Q: An arginine on one helix of the target, a bacterial thioesterase, lies among acidic and small nonpolar residues. How does a nanobody meet that surface?
Target sequence: MKNKEIKVRGYHLDQFGHVNNVRYPEMLEEARYHFFDQFPGFFSRVEKAGFYLPLTHISIHYKKSSFLDDILDIRTRIASLGETKVTIHQTISIKGTDRVILEADVVSVAVSIKTGKRASIEGDLRAELESIIQACGE
Starting nanobody: DVQLVESGGGLVQPGGSLRLSCAASESIAGIWLMAWYRQGPGEQRELVAVIFSDDGIIYADSVKGRFTISRDNAKNMVYLLMSNLRPEDTAVYYCNRGTKGPWGQGTQVTVSS

The two are predicted to dock like this:
Amino acid sequence: MKNKEIKVRGYHLDQFGHVNNVRYPEMLEEARYHFFDQFPGFFSRVEKAGFYLPLTHISIHYKKSSFLDDILDIRTRIASLGETKVTIHQTISIKGTDRVILEADVVSVAVSIKTGKRASIEGDLRAELESIIQACGE
Amino acid sequence: DVQLVESGGGLVQPGGSLRLSCAASESIAGIWLMAWYRQGPGEQRELVAVIFSDDGIIYADSVKGRFTISRDNAKNMVYLLMSNLRPEDTAVYYCNRGTKGPWGQGTQVTVSS
Repeated sequence: MKNKEIKVRGYHLDQFGHVNNVRYPEMLEEARYHFFDQFPGFFSRVEKAGFYLPLTHISIHYKKSSFLDDILDIRTRIASLGETKVTIHQTISIKGTDRVILEADVVSVAVSIKTGKRASIEGDLRAELESIIQACGE
Repeated sequence: DVQLVESGGGLVQPGGSLRLSCAASESIAGIWLMAWYRQGPGEQRELVAVIFSDDGIIYADSVKGRFTISRDNAKNMVYLLMSNLRPEDTAVYYCNRGTKGPWGQGTQVTVSS
């Protein structure tokens, strides 16, 4: 699967010439859309099955700054499946280097559209998520 | 409980083709996904291809461009067309609904000169 690449532009920067911390969550979201776009119809199938997957938690460990014209290489993968949770792990690095900018864990939960309550990730939904994990491999 | 029976395996030369069939005991039209897996000698079972109810498809990287999954809802069949076969494709091939058991007997594919 291909990573999302984002070139740092002037409008990303804060007063110190670094990418503003609030831009990274937006970049991470774009990278998650890019990831799931590689599995066409995923969100539609989930919705038709009666679920949605709201984000409930994001944890970001900022490690290093990034600067104008850096090319950010954003890797996204499904790190684990719990009973009701999907944990997505994301890393941002500078393309062509070993410079890691941040790591993030993004947690979504399965919620029944009909009841509005948390739902178990089991059956066909779980099988699809496991198929995505297997297709991505290492 | 849908029962799945694999067939169409055999001995084939490198570069050859085979079409595997998966016959379902009941309608597959509403089934979220149908998948092919394979297990080589001494190896773990691995995903080969998935077809979803809306015709979305996932392939393992090792078979992209060589294998084609398809289905025929009217006949309750899922197919795996394997082209340009290589010795590393030698395995027992299984059809399944993802993680749901039980697994069938599979169909042996042997790629050898």

A: That arginine is R45, with each chain numbered sequentially rather than by an antibody scheme. The binder's W32 and F52 lie against both R45 and target E128, while its D54 and K100 form salt bridges with R45 and target D124, respectively. Binder L33, L47 and I58 add nonpolar contact. All structures and binding changes here are computed, not measured. Each variant is built on the reference, meaning the best design so far.

Q: Does W32K/D54Q improve predicted recognition of the target?

A: No, it worsens sharply, and the model finds no reliable placement for the binder. W32 had covered target R45, A49, D124 and L125 and hydrogen-bonded to E128. Removing that ring and the charge of D54 plausibly weakens the hold around R45, though the two effects cannot be separated.

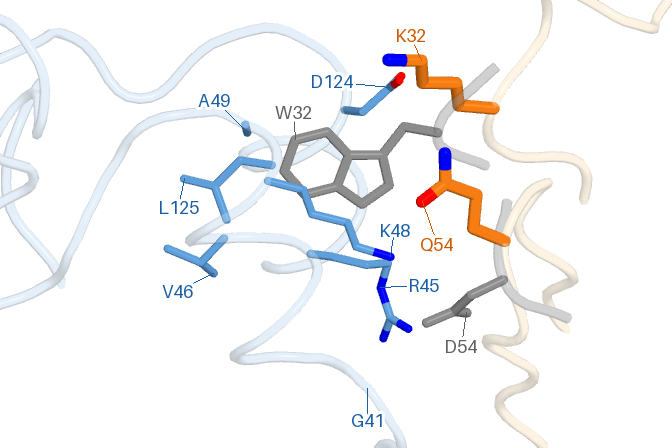
W32K/D54Q near target R45, A49, D124 and L125, with old side chains gray, new ones orange and target residues blue. These views use one predicted model apiece and draw its polar contacts as dashes; the text counts only contacts that most of the models share.

Q: True or false: F52W/R97Q is predicted to bind less tightly than the reference.

A: True. In CDR2, W52 keeps the contacts with target R45 and E128 and adds a hydrogen bond to E128. However, binder W32 loses target L125, and Q97 gives up the arginine's faint contact with D124 and A127. Either edit could be responsible.

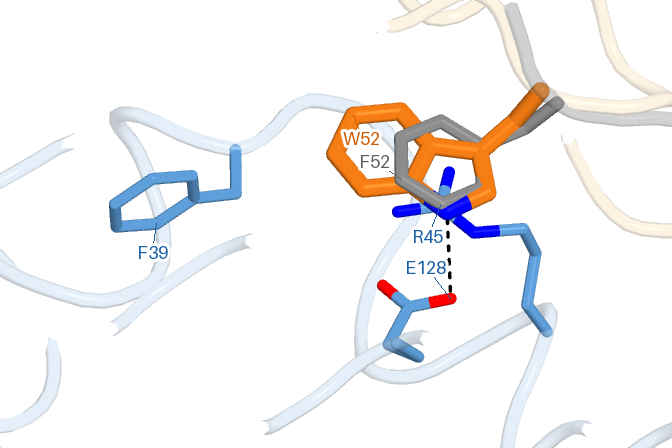
F52W beside target F39, R45 and E128.

Q: Would L33F/T99D be expected to raise or lower binding?

A: Lower it greatly, with no dependable bound structure. L33 in CDR1 rests on target A127 and E128, where a ring may not fit. T99 in CDR3 grazes target E130, which could repel an aspartate.

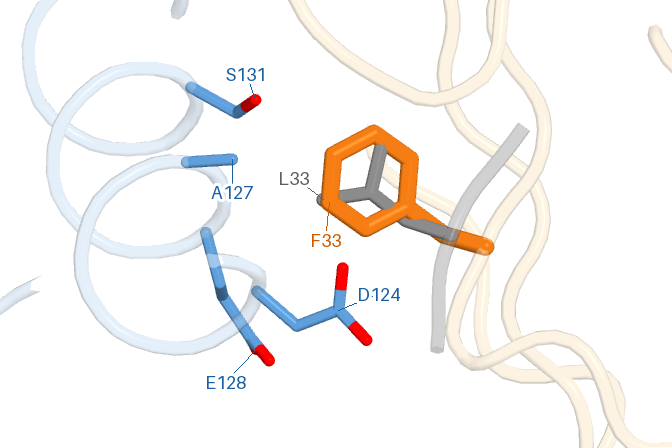
L33F among target D124, A127, E128 and S131.

Q: Does K100Q confer better recognition in the model?

A: Yes, and it becomes the reference. The CDR3 lysine's salt bridge with target D124 gives way to hydrogen bonds with that residue's side chain and backbone, and Q100 also settles against G123 and A127. A snug neutral amide seems to suit this spot better than a flexible charge.

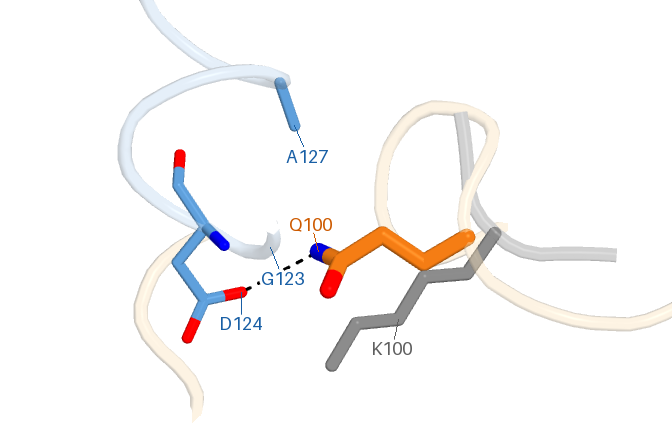
K100Q with target G123, D124 and A127.

Q: True or false: I58Y weakens predicted binding.

A: True, and by a lot. The tyrosine keeps this CDR2 position's contact with target F39 and reaches A135. Yet binder L47 loses target Q134, and Q100 loses a hydrogen bond to D124, suggesting that the larger side chain shifts the whole binder.

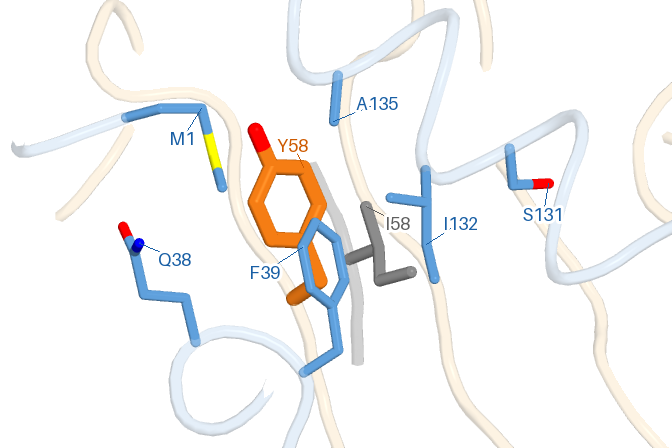
I58Y near target F39, S131, I132 and A135.

Q: Should Y59M raise or lower predicted binding?

A: Neither; it stays about level, and the edit is not kept. Binder Y59 only brushes target A135 and methionine makes no lasting contact, so little seems to be at stake.

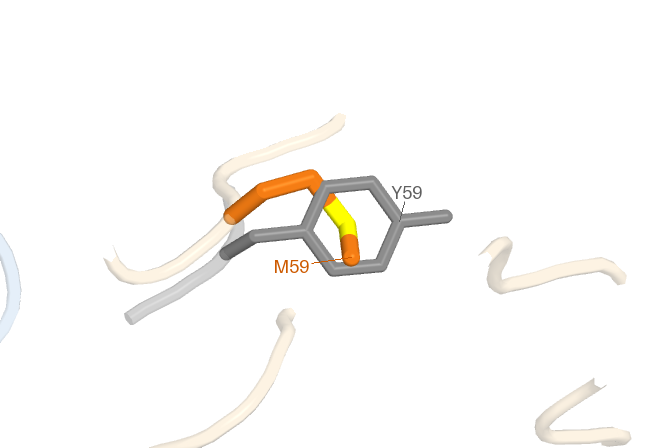
Y59M, with no target residue close enough to draw.

Q: Does F52V improve computed recognition?

A: No, it worsens. Valine still meets target R45 but no longer reaches E128. The phenyl ring is probably useful because it is broad enough to lie against both side chains.

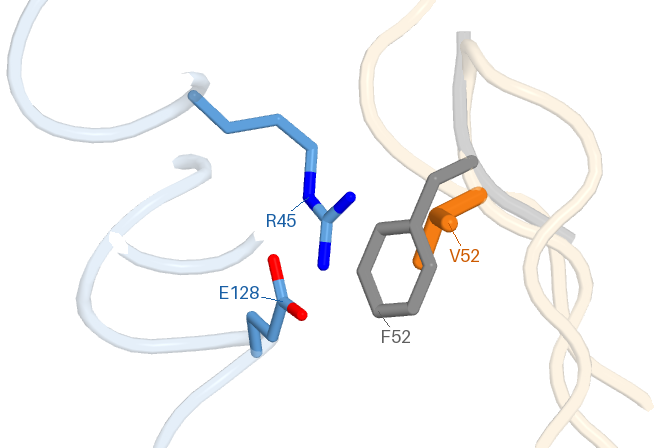
F52V with target R45 and E128.

Q: True or false: D54H is expected to bind less tightly than the reference.

A: True, much less, and the model cannot settle on a complex. D54 in CDR2 both touches target R45 and pairs with its positive charge. Histidine is bulkier and lacks the negative charge, so this lone edit points to the salt bridge as an anchor.

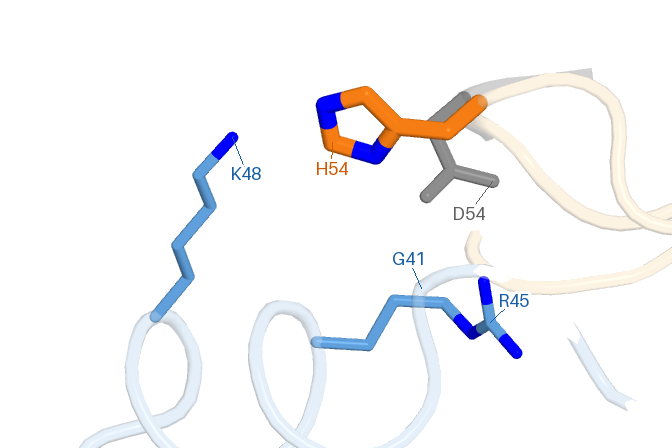
D54H near target G41, R45 and K48.

Q: Would G98R be expected to raise or lower binding?

A: Lower it. The CDR3 glycine scarcely meets target A127, whereas arginine contacts G123 and forms a salt bridge with D124. Binder W32 and T99 also gain contact with target E128 and E130, respectively. But Q100 loses G123 and a hydrogen bond to D124, so the arginine appears to compete with a well-placed neighbour.

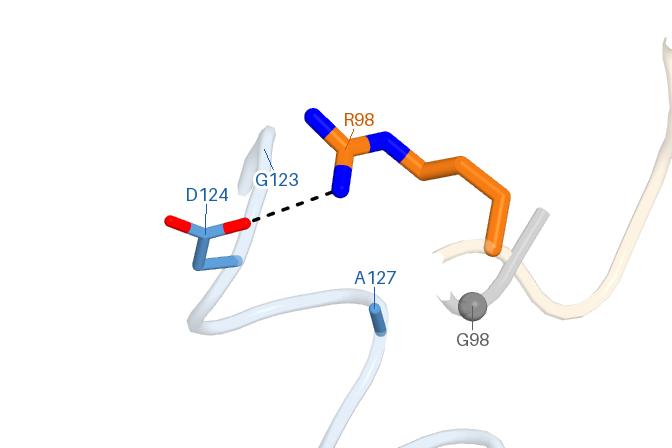
G98R beside target G123, D124 and A127.

Q: Does Y59N/G98Y give better predicted recognition?

A: No, far worse. N59 has no steady partner, and Y98 only skims target G123, D124 and A127. Binder Q100 again loses G123 and a hydrogen bond to D124. The resemblance to G98R casts suspicion on position 98, without clearing Y59N.

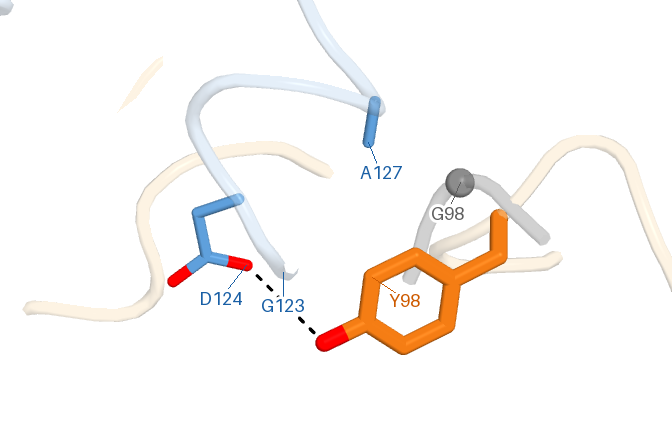
G98Y near target G123, D124 and A127.

Q: True or false: T99K loosens binding in the model.

A: False; predicted binding tightens, and T99K joins K100Q in the reference. A marginal contact with target E130 becomes an equally marginal one with Q134, which does not explain the gain. Positive charge near an acidic stretch of helix might help.

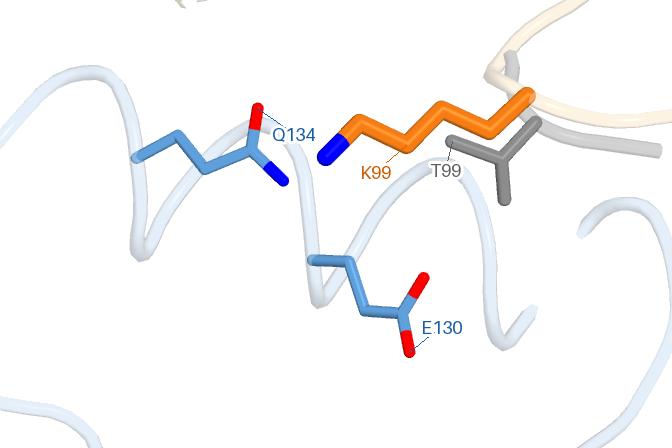
T99K with target E130 and Q134.

Q: Is G98L likely to raise or lower computed binding?

A: Lower it steeply, leaving no trustworthy binding arrangement. Binder G98 sits next to target A127. With arginine and tyrosine also faring poorly, the likely reading is that this position has little room, or that the loop needs glycine's flexibility.

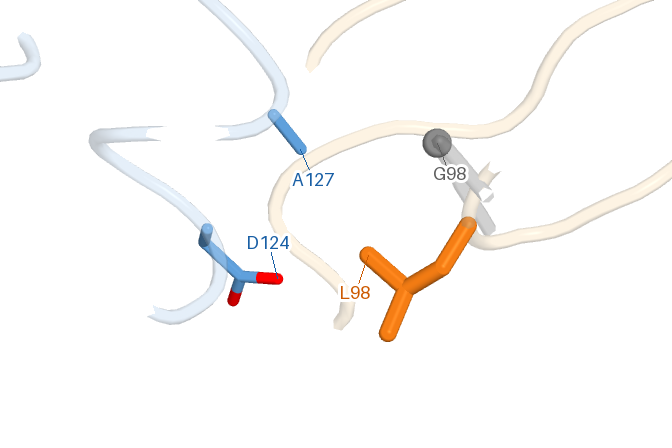
G98L near target D124 and A127.

Q: Does L33W/K99R improve modelled recognition?

A: No, it falls a long way, and the binder's position becomes uncertain. K99R preserves the charge at a position that only grazes target Q134, while L33W puts a large ring where leucine meets A127 and E128. Crowding is the likelier cause, though neither aromatic edit at 33 appears alone.

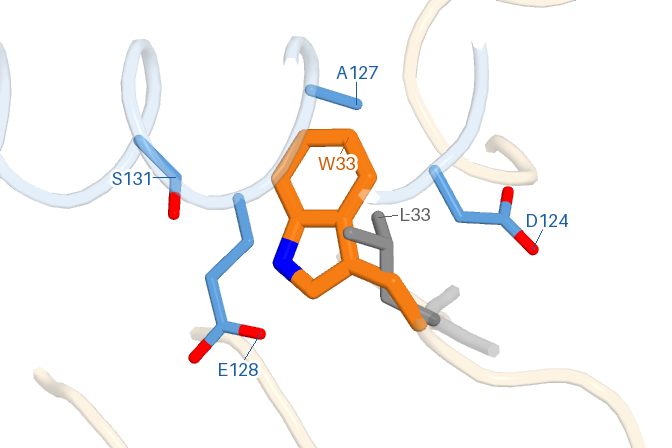
L33W among target D124, A127, E128 and S131.

Q: True or false: V50I/F52L has weaker predicted binding than the reference.

A: True, far weaker. I50 makes fuller contact with target S131 than valine does, and L52 still reaches R45 and E128. However, binder D54 no longer nestles against R45. Extra bulk at 50 or the missing flat ring at 52 may disturb how CDR2 sits.

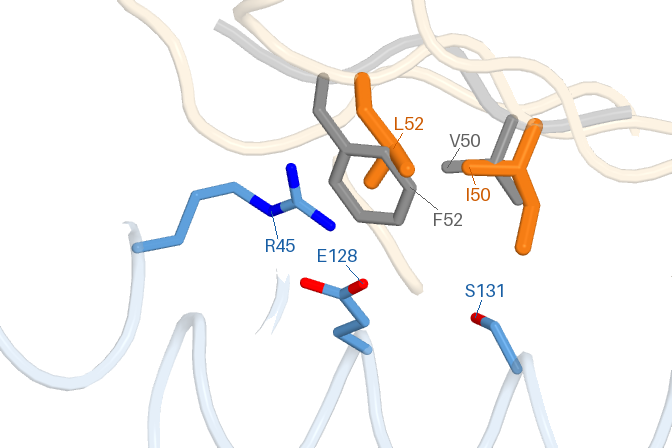
V50I/F52L with target R45, E128 and S131.

Q: Would D54S/R97K be expected to strengthen or weaken binding?

A: Weaken it considerably. S54 hydrogen-bonds to target R45 and the backbone of P40, but cannot form a salt bridge. In the current reference, binder R97 also has a salt bridge, with target D124, which K97 fails to keep. The new hydrogen bonds apparently do not make up for those losses.

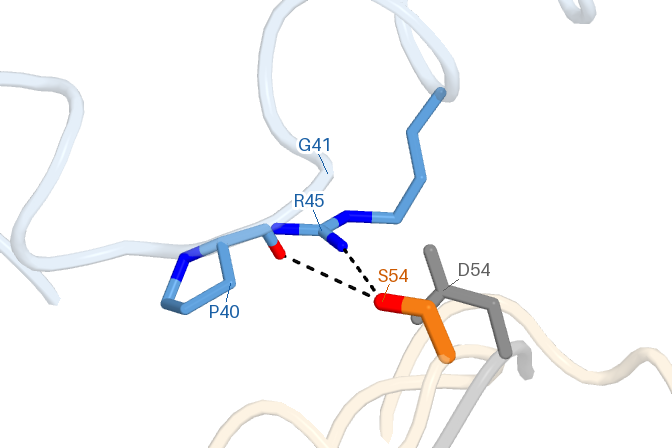
D54S near target P40, G41 and R45.

Q: Does Q100H confer improved recognition in the predictions?

A: No, it worsens greatly. Glutamine fits against target G123 and A127 and hydrogen-bonds to D124, whereas histidine makes only glancing contact with G123 and E130. Binder R97 loses its salt bridge to D124 as well. The rigid ring probably cannot reproduce the amide's geometry.

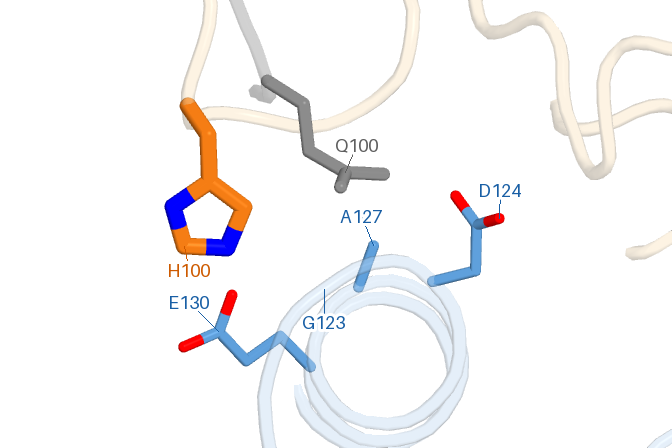
Q100H with target G123, D124, A127 and E130.

Q: True or false: W32Y/G56N is predicted to bind less tightly.

A: False; it is predicted to bind more tightly and becomes the reference. Y32 gives up target V46, A49 and L125 but keeps R45, D124 and the hydrogen bond to E128, which it now also lies against. In CDR2, N56 turns glycine's faint contact with target P40 into a close one, with a backbone hydrogen bond. Binder Q100 loses contact with A127. The credit could belong to either edit or both.

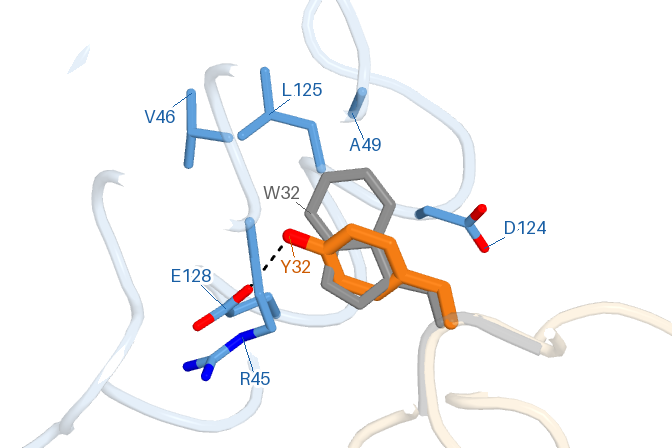
W32Y among target R45, V46, A49, D124, L125 and E128.

Q: Would Y59V be expected to raise or lower binding?

A: Neither; it is roughly unchanged, so the reference stands. Valine, like tyrosine, only brushes target A135. Binder D61 gains a backbone-to-backbone hydrogen bond with A135, without evident benefit.

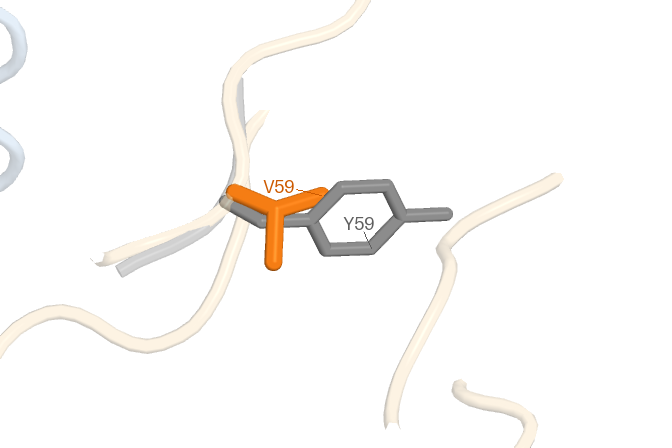
Y59V, with no target residue near enough to show.

Q: Which design comes out best overall?

A: The one carrying W32Y/G56N/T99K/K100Q, which has a confidently modelled interface and is predicted to bind far better than the starting nanobody.
Final sequence: DVQLVESGGGLVQPGGSLRLSCAASESIAGIYLMAWYRQGPGEQRELVAVIFSDDNIIYADSVKGRFTISRDNAKNMVYLLMSNLRPEDTAVYYCNRGKQGPWGQGTQVTVSS

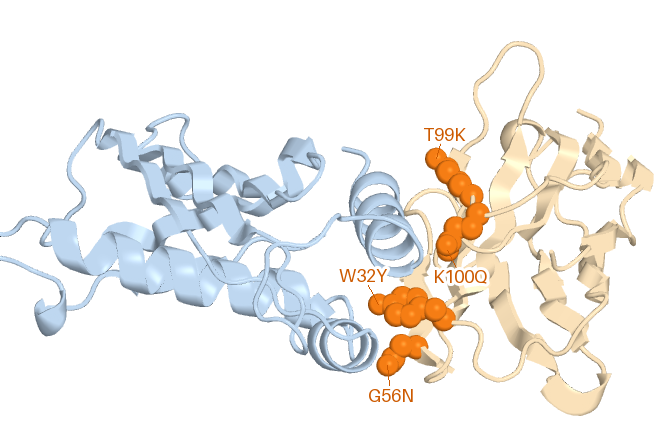
The final complex, with the target pale blue, the binder pale orange and side chains that differ from the start as orange spheres.

Q: What does this target want from a binder?

A: The predictions favor surrounding target R45 with an aspartate at binder position 54, a phenylalanine at 52 and a hydrogen-bonding aromatic at 32, with both rings also reaching target E128. Tyrosine at 32 does well alongside asparagine at 56, which engages the backbone of target P40. In CDR3, they favor glutamine at 100 for target G123 and D124, glycine at 98 and lysine at 99. Keeping R97 looks prudent, although it only changes in paired edits. Moderately sized aliphatic residues complete the surface: binder L33 on target A127 and E128, L47 on S131, Q134 and A135, and I58 on F39. Position 59 tolerates methionine or valine.

The predictions argue against removing the charge at 54, shrinking 52, adding a side chain at 98, or placing a ring at 58, 100 or probably 33. Here a new contact often comes at the cost of an established one, so each edit is best judged by the whole interface.